The target is PTS sugar transporter subunit IIB from Leptotrichiaceae, possibly a single domain of it.

Target sequence: MKRIKILFVCGAGLGSSFACQMTTEDVLKKLGISNYELEHSDISSCLSLNPDVIITAENFKNQFEKFNVPDGIKIIYLKNIVSKLEIEEKIKQIKF

Starting nanobody, numbered sequentially rather than by an antibody scheme: QVQLQESGGGLVQAGGSLRLSCAASERGFIIKAMGWFRQAPGREREFLAQISWSDGSTYYAESVKDRTTISRDNAKNTVYLEMNNLNADDTGIYFCAALAEHVSYKGPSKLYWGQGTQVTVSS

Folding the sequences together gives this model.
């Protein structure tokens, strides 16, 4: 079974915080998704790591829109990086 | 390689305080953030607090934010956790964690864990 590469992307803030990762893992466990790997990077290197999903804070949206992100990469923008409800809602919208 | 060394655990009276420290040995790596977790017997590991190495910004779990402080000493590569007004539910193994990347390789950051230190709160 193919592992889903989930990349938390940070800039100058807390976009790839431990809390966001732990909250995301809690949601994935609740949804029965177990075949994933979690990594962190800065914005400048994120595409070269070939992730399946990028999770980042909403305040970085303008920076990401300047990239021509390939259609195969899904980007989740979070208003609250520790909200289980927001993370669950947005993960459910992604077809793994 | 990143190695984390926790200290300051032990027996604490209810209503008391704990102060933990964790020193990072990170030759060849850059620390991006450090944080604290805990695990009570029979429970999942719980996030407590984190601090960014670049700007010192902090983030706390809602359940402990009113009595918990995370701080850092960048020169010593050391993170501290202070928690006040302890009760029996605070008993558990407290883990230090660091998010780090290799200095000569621009790749993903990875999470490194300490061995943990036991904190026991007695009534």
């Amino acid at each position: 079974m193919k592992r889903i590469k989930i990349l938390f992307v940070c800039g100058a803030g807390l976009g790839s915080s431990f809390a966001c990762q732990m909250t995301t893992e809690d949601v994935l466990k609740k949804l029965g998704i177990s075949n994933y790997e979690l990594e962190h990077s800065d914005i400048s290197s994120c595409l070269s790591l070939n992730p399946d999903v990028i999770i980042t804070a909403e305040n970085f949206k303008n920076q990401f829109e300047k990239f021509n992100v390939p259609d195969g990469i899904k980007i989740i923008y979070l208003k609250n990086i520790v909200s289980k409800l927001e993370i669950e809602e947005k993960i459910k919208q992604i077809k793994f | 390689q990143v190695q984390l060394q926790e200290s300051g655990g032990g027996l604490v009276q209810a209503g008391g305080s704990l102060r933990l420290s964790c020193a990072a040995s990170e030759r060849g790596f850059i620390i991006k953030a450090m944080g604290w977790f805990r695990q009570a017997p029979g429970r999942e590991r719980e996030f407590l607090a984190q601090i960014s190495w670049s700007d010192g910004s902090t983030y706390y779990a809602e359940s402990v934010k009113d009595r918990t402080t995370i701080s850092r000493d960048n020169a010593k590569n050391t993170v501290y956790l202070e928690m006040n007004n302890l009760n029996a539910d605070d008993t558990g193994i407290y883990f230090c964690a660091a998010l780090a990347e290799h200095v000569s390789y621009k790749g993903p950051s990875k999470l490194y864990w300490g061995q943990g230190t036991q904190v026991t709160v007695s009534s």

All structures and outcomes here are computed predictions, and none has been checked by experiment.

## Variant 1

What does P108R + L111M, in the nanobody's CDR3, do to the starting design?

Result: Predicted affinity rises, and this variant becomes the parent. Pro108 packs against the target's Glu39 and Leu49. Arg108 does the same and adds a salt bridge to Glu39, though it lies near the target's like-charged Lys5. Met111 keeps leucine's contact with target Phe18 and also reaches Gln21, while the binder's Lys110 gains a salt bridge to target Glu37. Better charge pairing with this acidic strand is a plausible cause, but the edits are not tested separately.

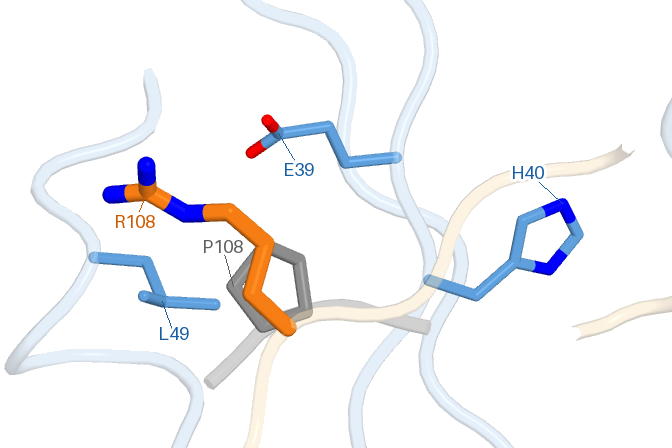
P108R near the target's Glu39, His40 and Leu49, with the old side chain gray, the new one orange and target residues blue. Only one of the repeated predictions is pictured each time, with dashes for its possible hydrogen bonds; the text goes by what most predictions agree on, which may be fewer bonds.

## Variant 2

How does the parent respond to D55S in CDR2 with R108V + M111D in CDR3?

Result: The combination is predicted to destabilize the complex and is dropped. No reliable binding pose emerges, so explanations rest on the parent's contacts. There, Asp55 has no consistent partner. Valine cannot reproduce Arg108's salt bridge to target Glu39, and aspartate puts a charge where Met111 meets the target's hydrophobic Phe18. Either could be costly.

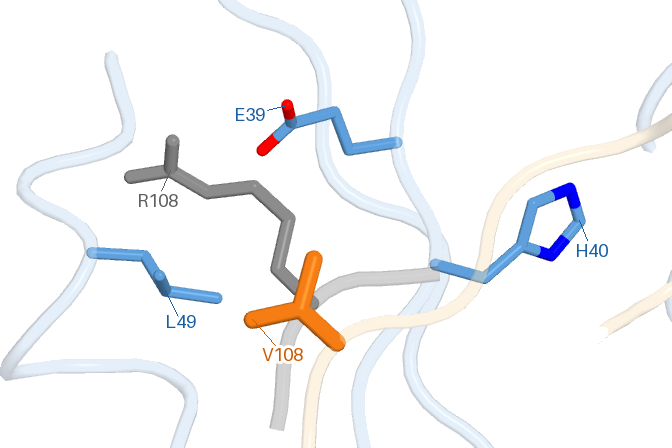
R108V with the target's Glu39, His40 and Leu49.

## Variant 3

What follows from L99V + R108Y, both in CDR3?

Result: Predicted affinity falls sharply, and the parent stays. The variant's placement on the target is uncertain. In the parent, Leu99 lies against the target's Leu14, Phe18 and His40, which the shorter valine may struggle to reach. Tyrosine at 108 also gives up the charge that pairs with target Glu39.

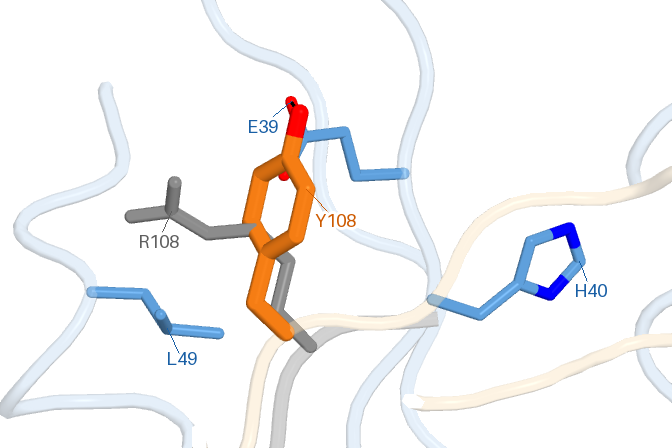
R108Y beside target residues Glu39, His40 and Leu49.

## Variant 4

Does M111I, alone in CDR3, make a difference?

Result: Predicted affinity is essentially unchanged, so the parent keeps Met111. Isoleucine covers the target's Phe18 and Gln21 as methionine does, and also touches His40. The site appears to accept either hydrophobic shape, with no clear reward for the added contact.

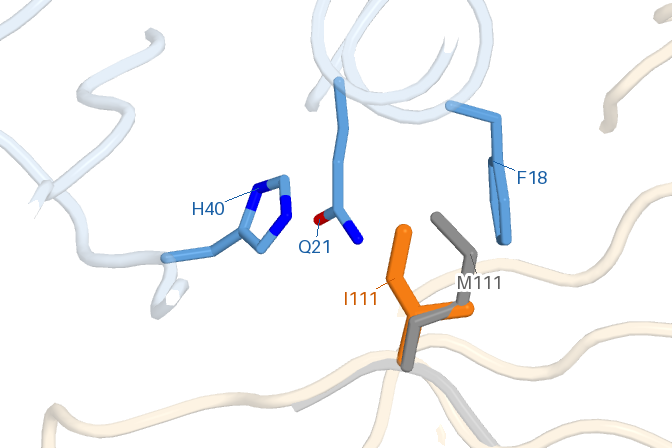
M111I among the target's Phe18, Gln21 and His40.

## Variant 5

What happens with G35N in CDR1 and A97R in CDR3?

Result: This pair is predicted to destabilize the complex severely and is discarded. The parent's Gly35 and Ala97 are tiny residues that only graze target Phe18. The variant has no dependable pose, but larger polar or charged side chains could crowd the space that the aromatic ring occupies.

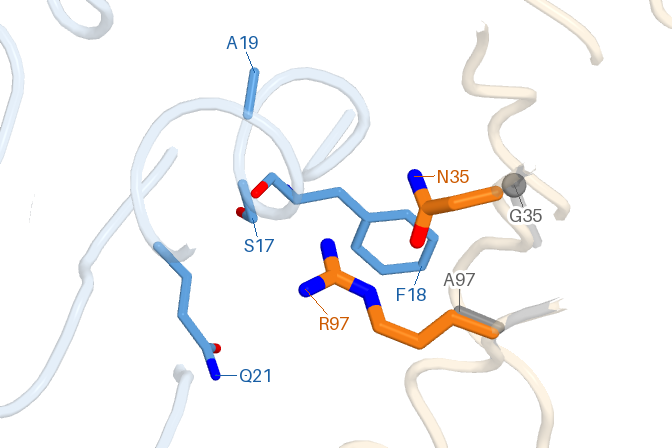
G35N + A97R laid onto the parent's pose, with the target's Ser17, Phe18, Ala19 and Gln21.

## Variant 6

How does Q50Y + L99S, spanning CDR2 and CDR3, compare with the parent?

Result: Predicted affinity falls, and neither edit is kept. Gln50 hydrogen-bonds to the backbone of target Gly15 and rests against Ser16 and Phe18. Tyr50 bonds to the Ser16 backbone instead and packs with Gly15 and Ser16, leaving Phe18. Ser99 still touches Phe18 and hydrogen-bonds to target His40, but loses leucine's packing with Leu14 and His40.

Elsewhere, the binder's Phe47 loses contact with Phe18, and its Lys110 loses a salt bridge to Glu39. The new hydrogen bonds apparently fail to make up for these losses.

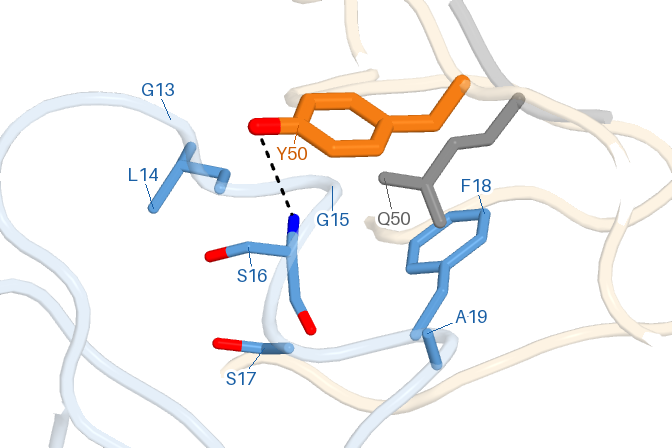
Q50Y beside the target segment from Gly13 to Ala19.

## Variant 7

What is the effect of removing a CDR2 hydroxyl group with Y59F?

Result: The complex is predicted to be about as stable as before, and the parent is retained. Tyr59 only brushes the target's Ala19 and Val82, while Phe59 settles against Ser16. The hydroxyl seems to contribute little.

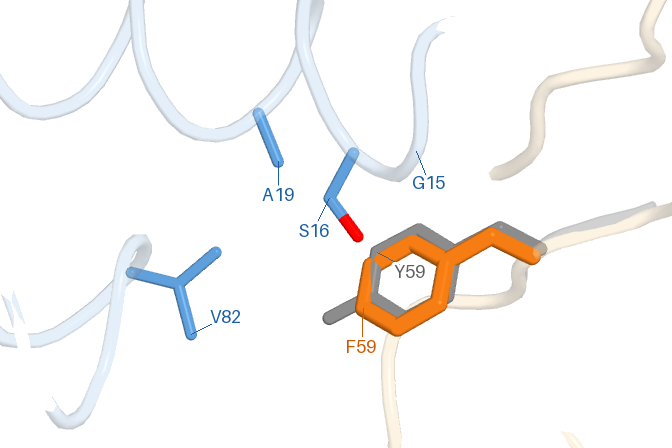
Y59F with the target's Gly15, Ser16, Ala19 and Val82.

## Variant 8

How does the CDR1 edit G35Y fare on its own?

Result: There is a steep fall in predicted affinity, so Gly35 stays. No trustworthy pose is found. Since glycine already skims target Phe18, the likely problem is that a tyrosine ring has no room here, however well aromatic rings can pack together elsewhere.

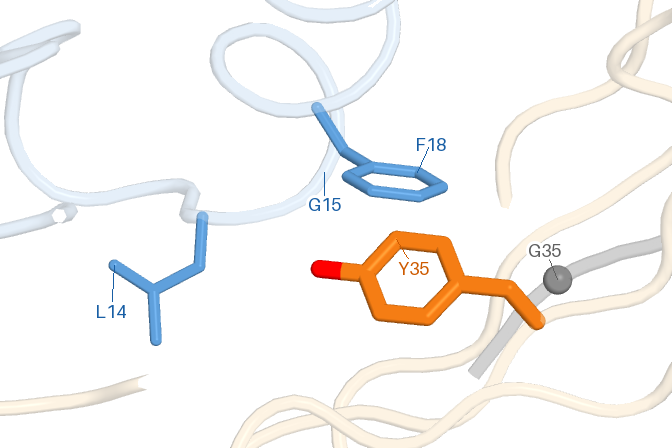
G35Y near the target's Leu14, Gly15 and Phe18.

## Variant 9

What does S109R do in CDR3?

Result: The edit is predicted to stabilize the complex, making this the new parent. Ser109 packs against target His40 and shares a backbone-to-backbone hydrogen bond with it. Arg109 preserves both interactions and extends to a salt bridge with target Asp42. The gain probably comes from adding a complementary charge without disturbing the main chain.

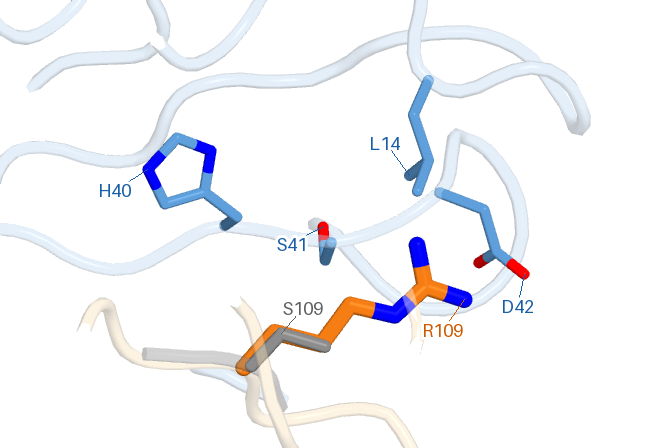
S109R with the target's Leu14, His40, Ser41 and Asp42.

## Variant 10

What comes of G35S + S52I + R108Y, one edit in each CDR?

Result: Predicted affinity drops a long way, and the variant is set aside. Its binding geometry is unresolved. In the parent, Gly35 lightly touches target Phe18, and Ser52 is just within reach of Gly13 and Leu14. Isoleucine might crowd that loop, and Tyr108 cannot form arginine's salt bridge to Glu39, but the blame cannot be assigned to one edit.

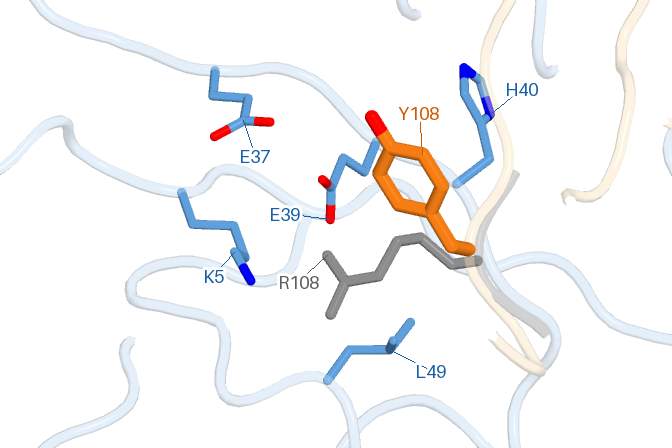
R108Y with the target's Lys5, Glu37, Glu39, His40 and Leu49.

## Variant 11

How does G35S in CDR1 perform with K110R + M111I in CDR3?

Result: Predicted affinity rises, and all three edits pass into the new parent. Ser35 packs against target Phe18, which glycine scarcely reached. Lys110 packs and forms a salt bridge with target Glu39; Arg110 does so too and also bridges to Glu37. Ile111 again adds His40 to its contacts with Phe18 and Gln21. Meanwhile, the binder's Gln50 loses its packing with Ser16, and Leu99 with Leu14.

M111I was neutral alone in an earlier parent, which points toward the snugger fit at 35 or arginine's broad charged group at 110, without separating them.

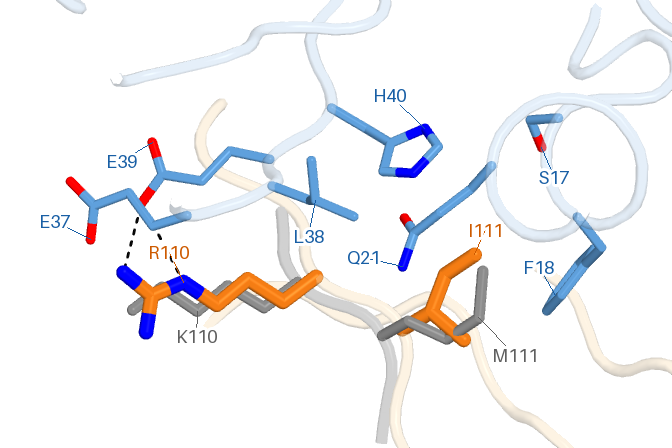
K110R + M111I with the target's Ser17, Phe18, Gln21 and Glu37 to His40.

## Variant 12

What does a larger CDR3 side chain, A98Y, bring?

Result: It is predicted to destabilize the complex and is not adopted. Tyr98 makes only glancing contact with target Phe18, just as alanine does, while the binder's framework Phe47 loses its packing against that ring. The extra bulk may disturb neighboring residues without adding useful contact.

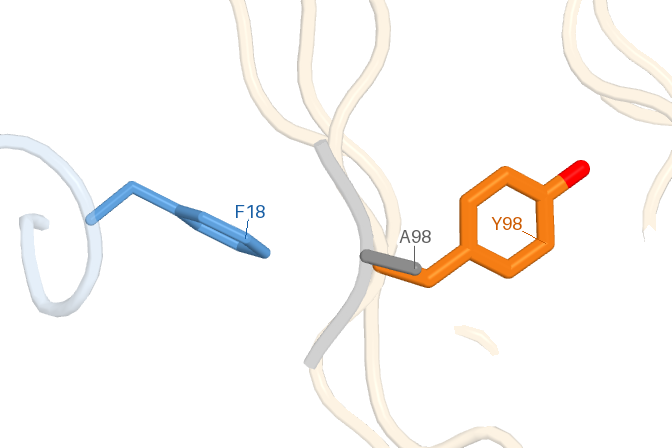
A98Y and the target's Phe18.

## Variant 13

What happens when R109E reverses a charge in CDR3?

Result: Predicted affinity falls steeply, and Arg109 is retained. Glutamate keeps both the backbone hydrogen bond and the packing with target His40, so these contacts do not explain the loss. Arg109's bridge to Asp42 is no longer evident in this parent either. A reasonable inference is that negative charge is unwelcome near the target's Glu39 and Asp42, consistent with the earlier gain from S109R.

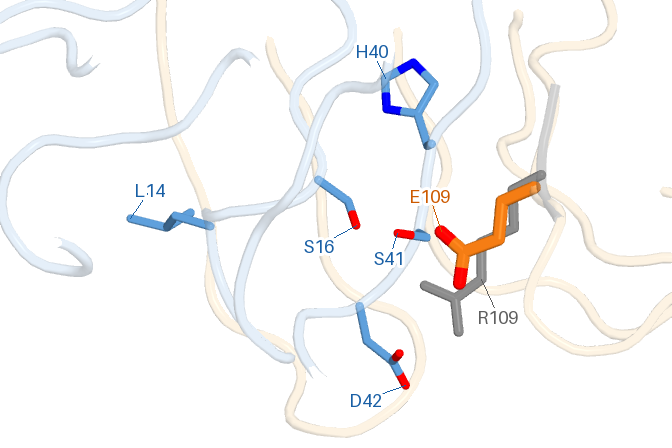
R109E with the target's Leu14, Ser16, His40, Ser41 and Asp42.

## Variant 14

How does A33S in CDR1 fare together with R108Y?

Result: Strong destabilization is predicted, leaving the parent in place. The model cannot position this variant with confidence. Serine adds polarity where Ala33 packs on target Phe18, and tyrosine removes the charge pairing with Glu39. Every variant containing R108Y has done much worse in the predictions, which makes it suspect, although it always comes with other edits.

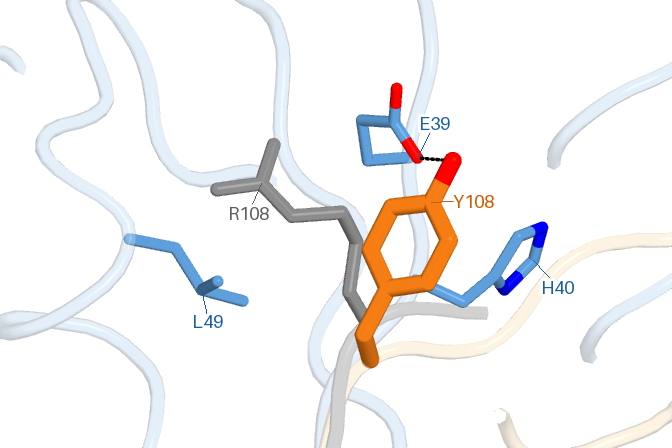
R108Y next to the target's Glu39, His40 and Leu49.

## Variant 15

What is the outcome of G107A + R110L in CDR3?

Result: Predicted affinity declines, and the edits are dropped. Gly107 skirts the target's His40, Ser41, Ser45 and Leu49. Ala107 packs against Leu49, but the binder's Arg108 loses that contact. Leu110 still touches target Glu39, yet cannot form arginine's salt bridges to Glu37 and Glu39. Although the binder's Leu99 regains contact with Leu14, the lost charge pairing plausibly outweighs the new packing.

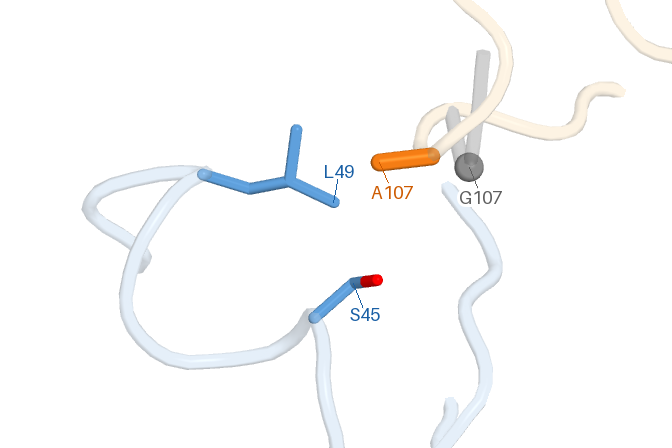
G107A with the target's Ser45 and Leu49.

## Variant 16

What results from Y59F in CDR2 with A98P + R109Y in CDR3?

Result: The set is predicted to destabilize the complex greatly and is not carried forward. No convincing pose is obtained. Tyr59 rests on target Ser16 in this parent, and Y59F alone was neutral earlier, so the CDR3 edits are likelier causes. Proline could distort the backbone at Ala98, on the fringe of target Phe18, and tyrosine removes the positive charge of Arg109 beside target His40.

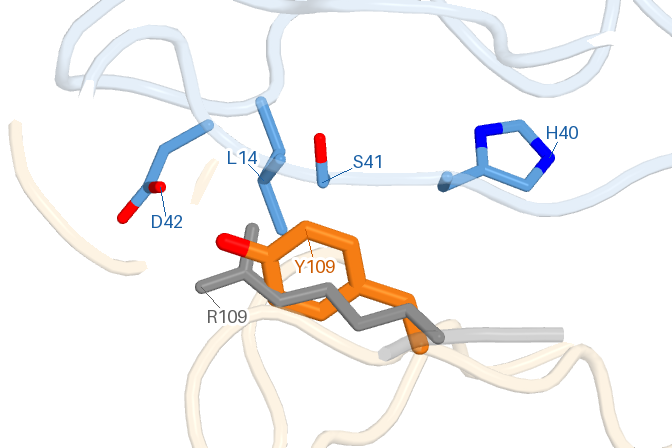
R109Y with the target's Leu14, His40, Ser41 and Asp42.

## Variant 17

Does replacing the CDR2 ring with a small side chain, Y59S, matter?

Result: Predicted affinity holds roughly level, and the parent keeps Tyr59. Serine gives up tyrosine's packing on target Ser16 and finds no lasting partner, while the binder's Leu99 regains contact with Leu14. Together with Y59F, this suggests that position 59 contributes little.

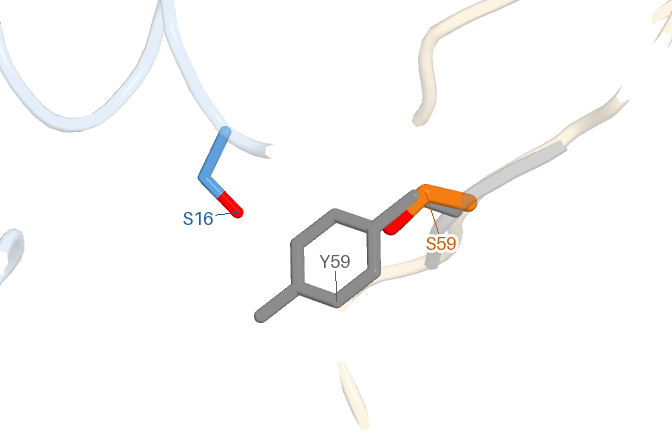
Y59S and the target's Ser16.

## The best design

Variant 11 is the best overall, with a confidently modelled interface and much higher predicted affinity than the start. It differs from the starting nanobody by G35S + P108R + S109R + K110R + L111I.

Final sequence: QVQLQESGGGLVQAGGSLRLSCAASERGFIIKAMSWFRQAPGREREFLAQISWSDGSTYYAESVKDRTTISRDNAKNTVYLEMNNLNADDTGIYFCAALAEHVSYKGRRRIYWGQGTQVTVSS

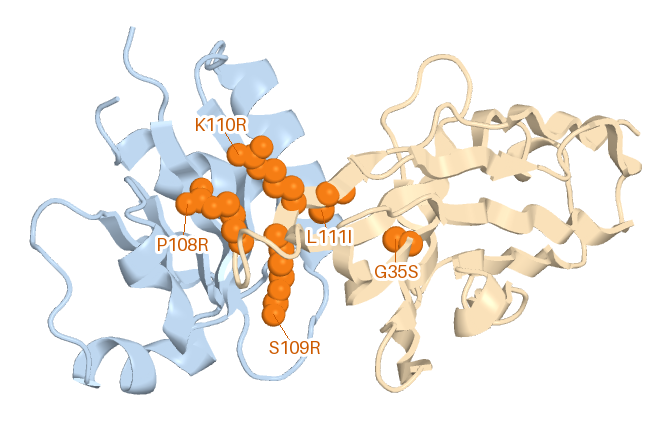
The final complex, with the target pale blue, the binder pale orange and side chains that differ from the start shown as orange spheres.

## What this target wants

The predictions favor a close, largely hydrophobic enclosure for the target's Phe18, formed by the binder's Ala33, Ser35, Phe37, Phe47, Gln50, Ala97, Leu99 and Ile111. They suggest small side chains at 33, 35 and 97, leucine at 99, and isoleucine or methionine at 111. Gln50 also hydrogen-bonds to the target's Gly15 backbone, while binder position 59 is tolerant.

They also favor positive charge at binder positions 108 to 110, along the target's acidic strand. Arg108 pairs with Glu39, Arg110 pairs with Glu37 and Glu39, and Arg109 holds His40 through its backbone. The unedited framework adds salt bridges from Glu44 to target Lys84 and from Arg45 to target Glu25.

The clearest things to avoid, judging by single edits, are bulky aromatic residues at 35 or 98 and negative charge at 109. Combined edits also argue, less directly, against removing the charge at 108 or 110 and against loosening the packing around Phe18.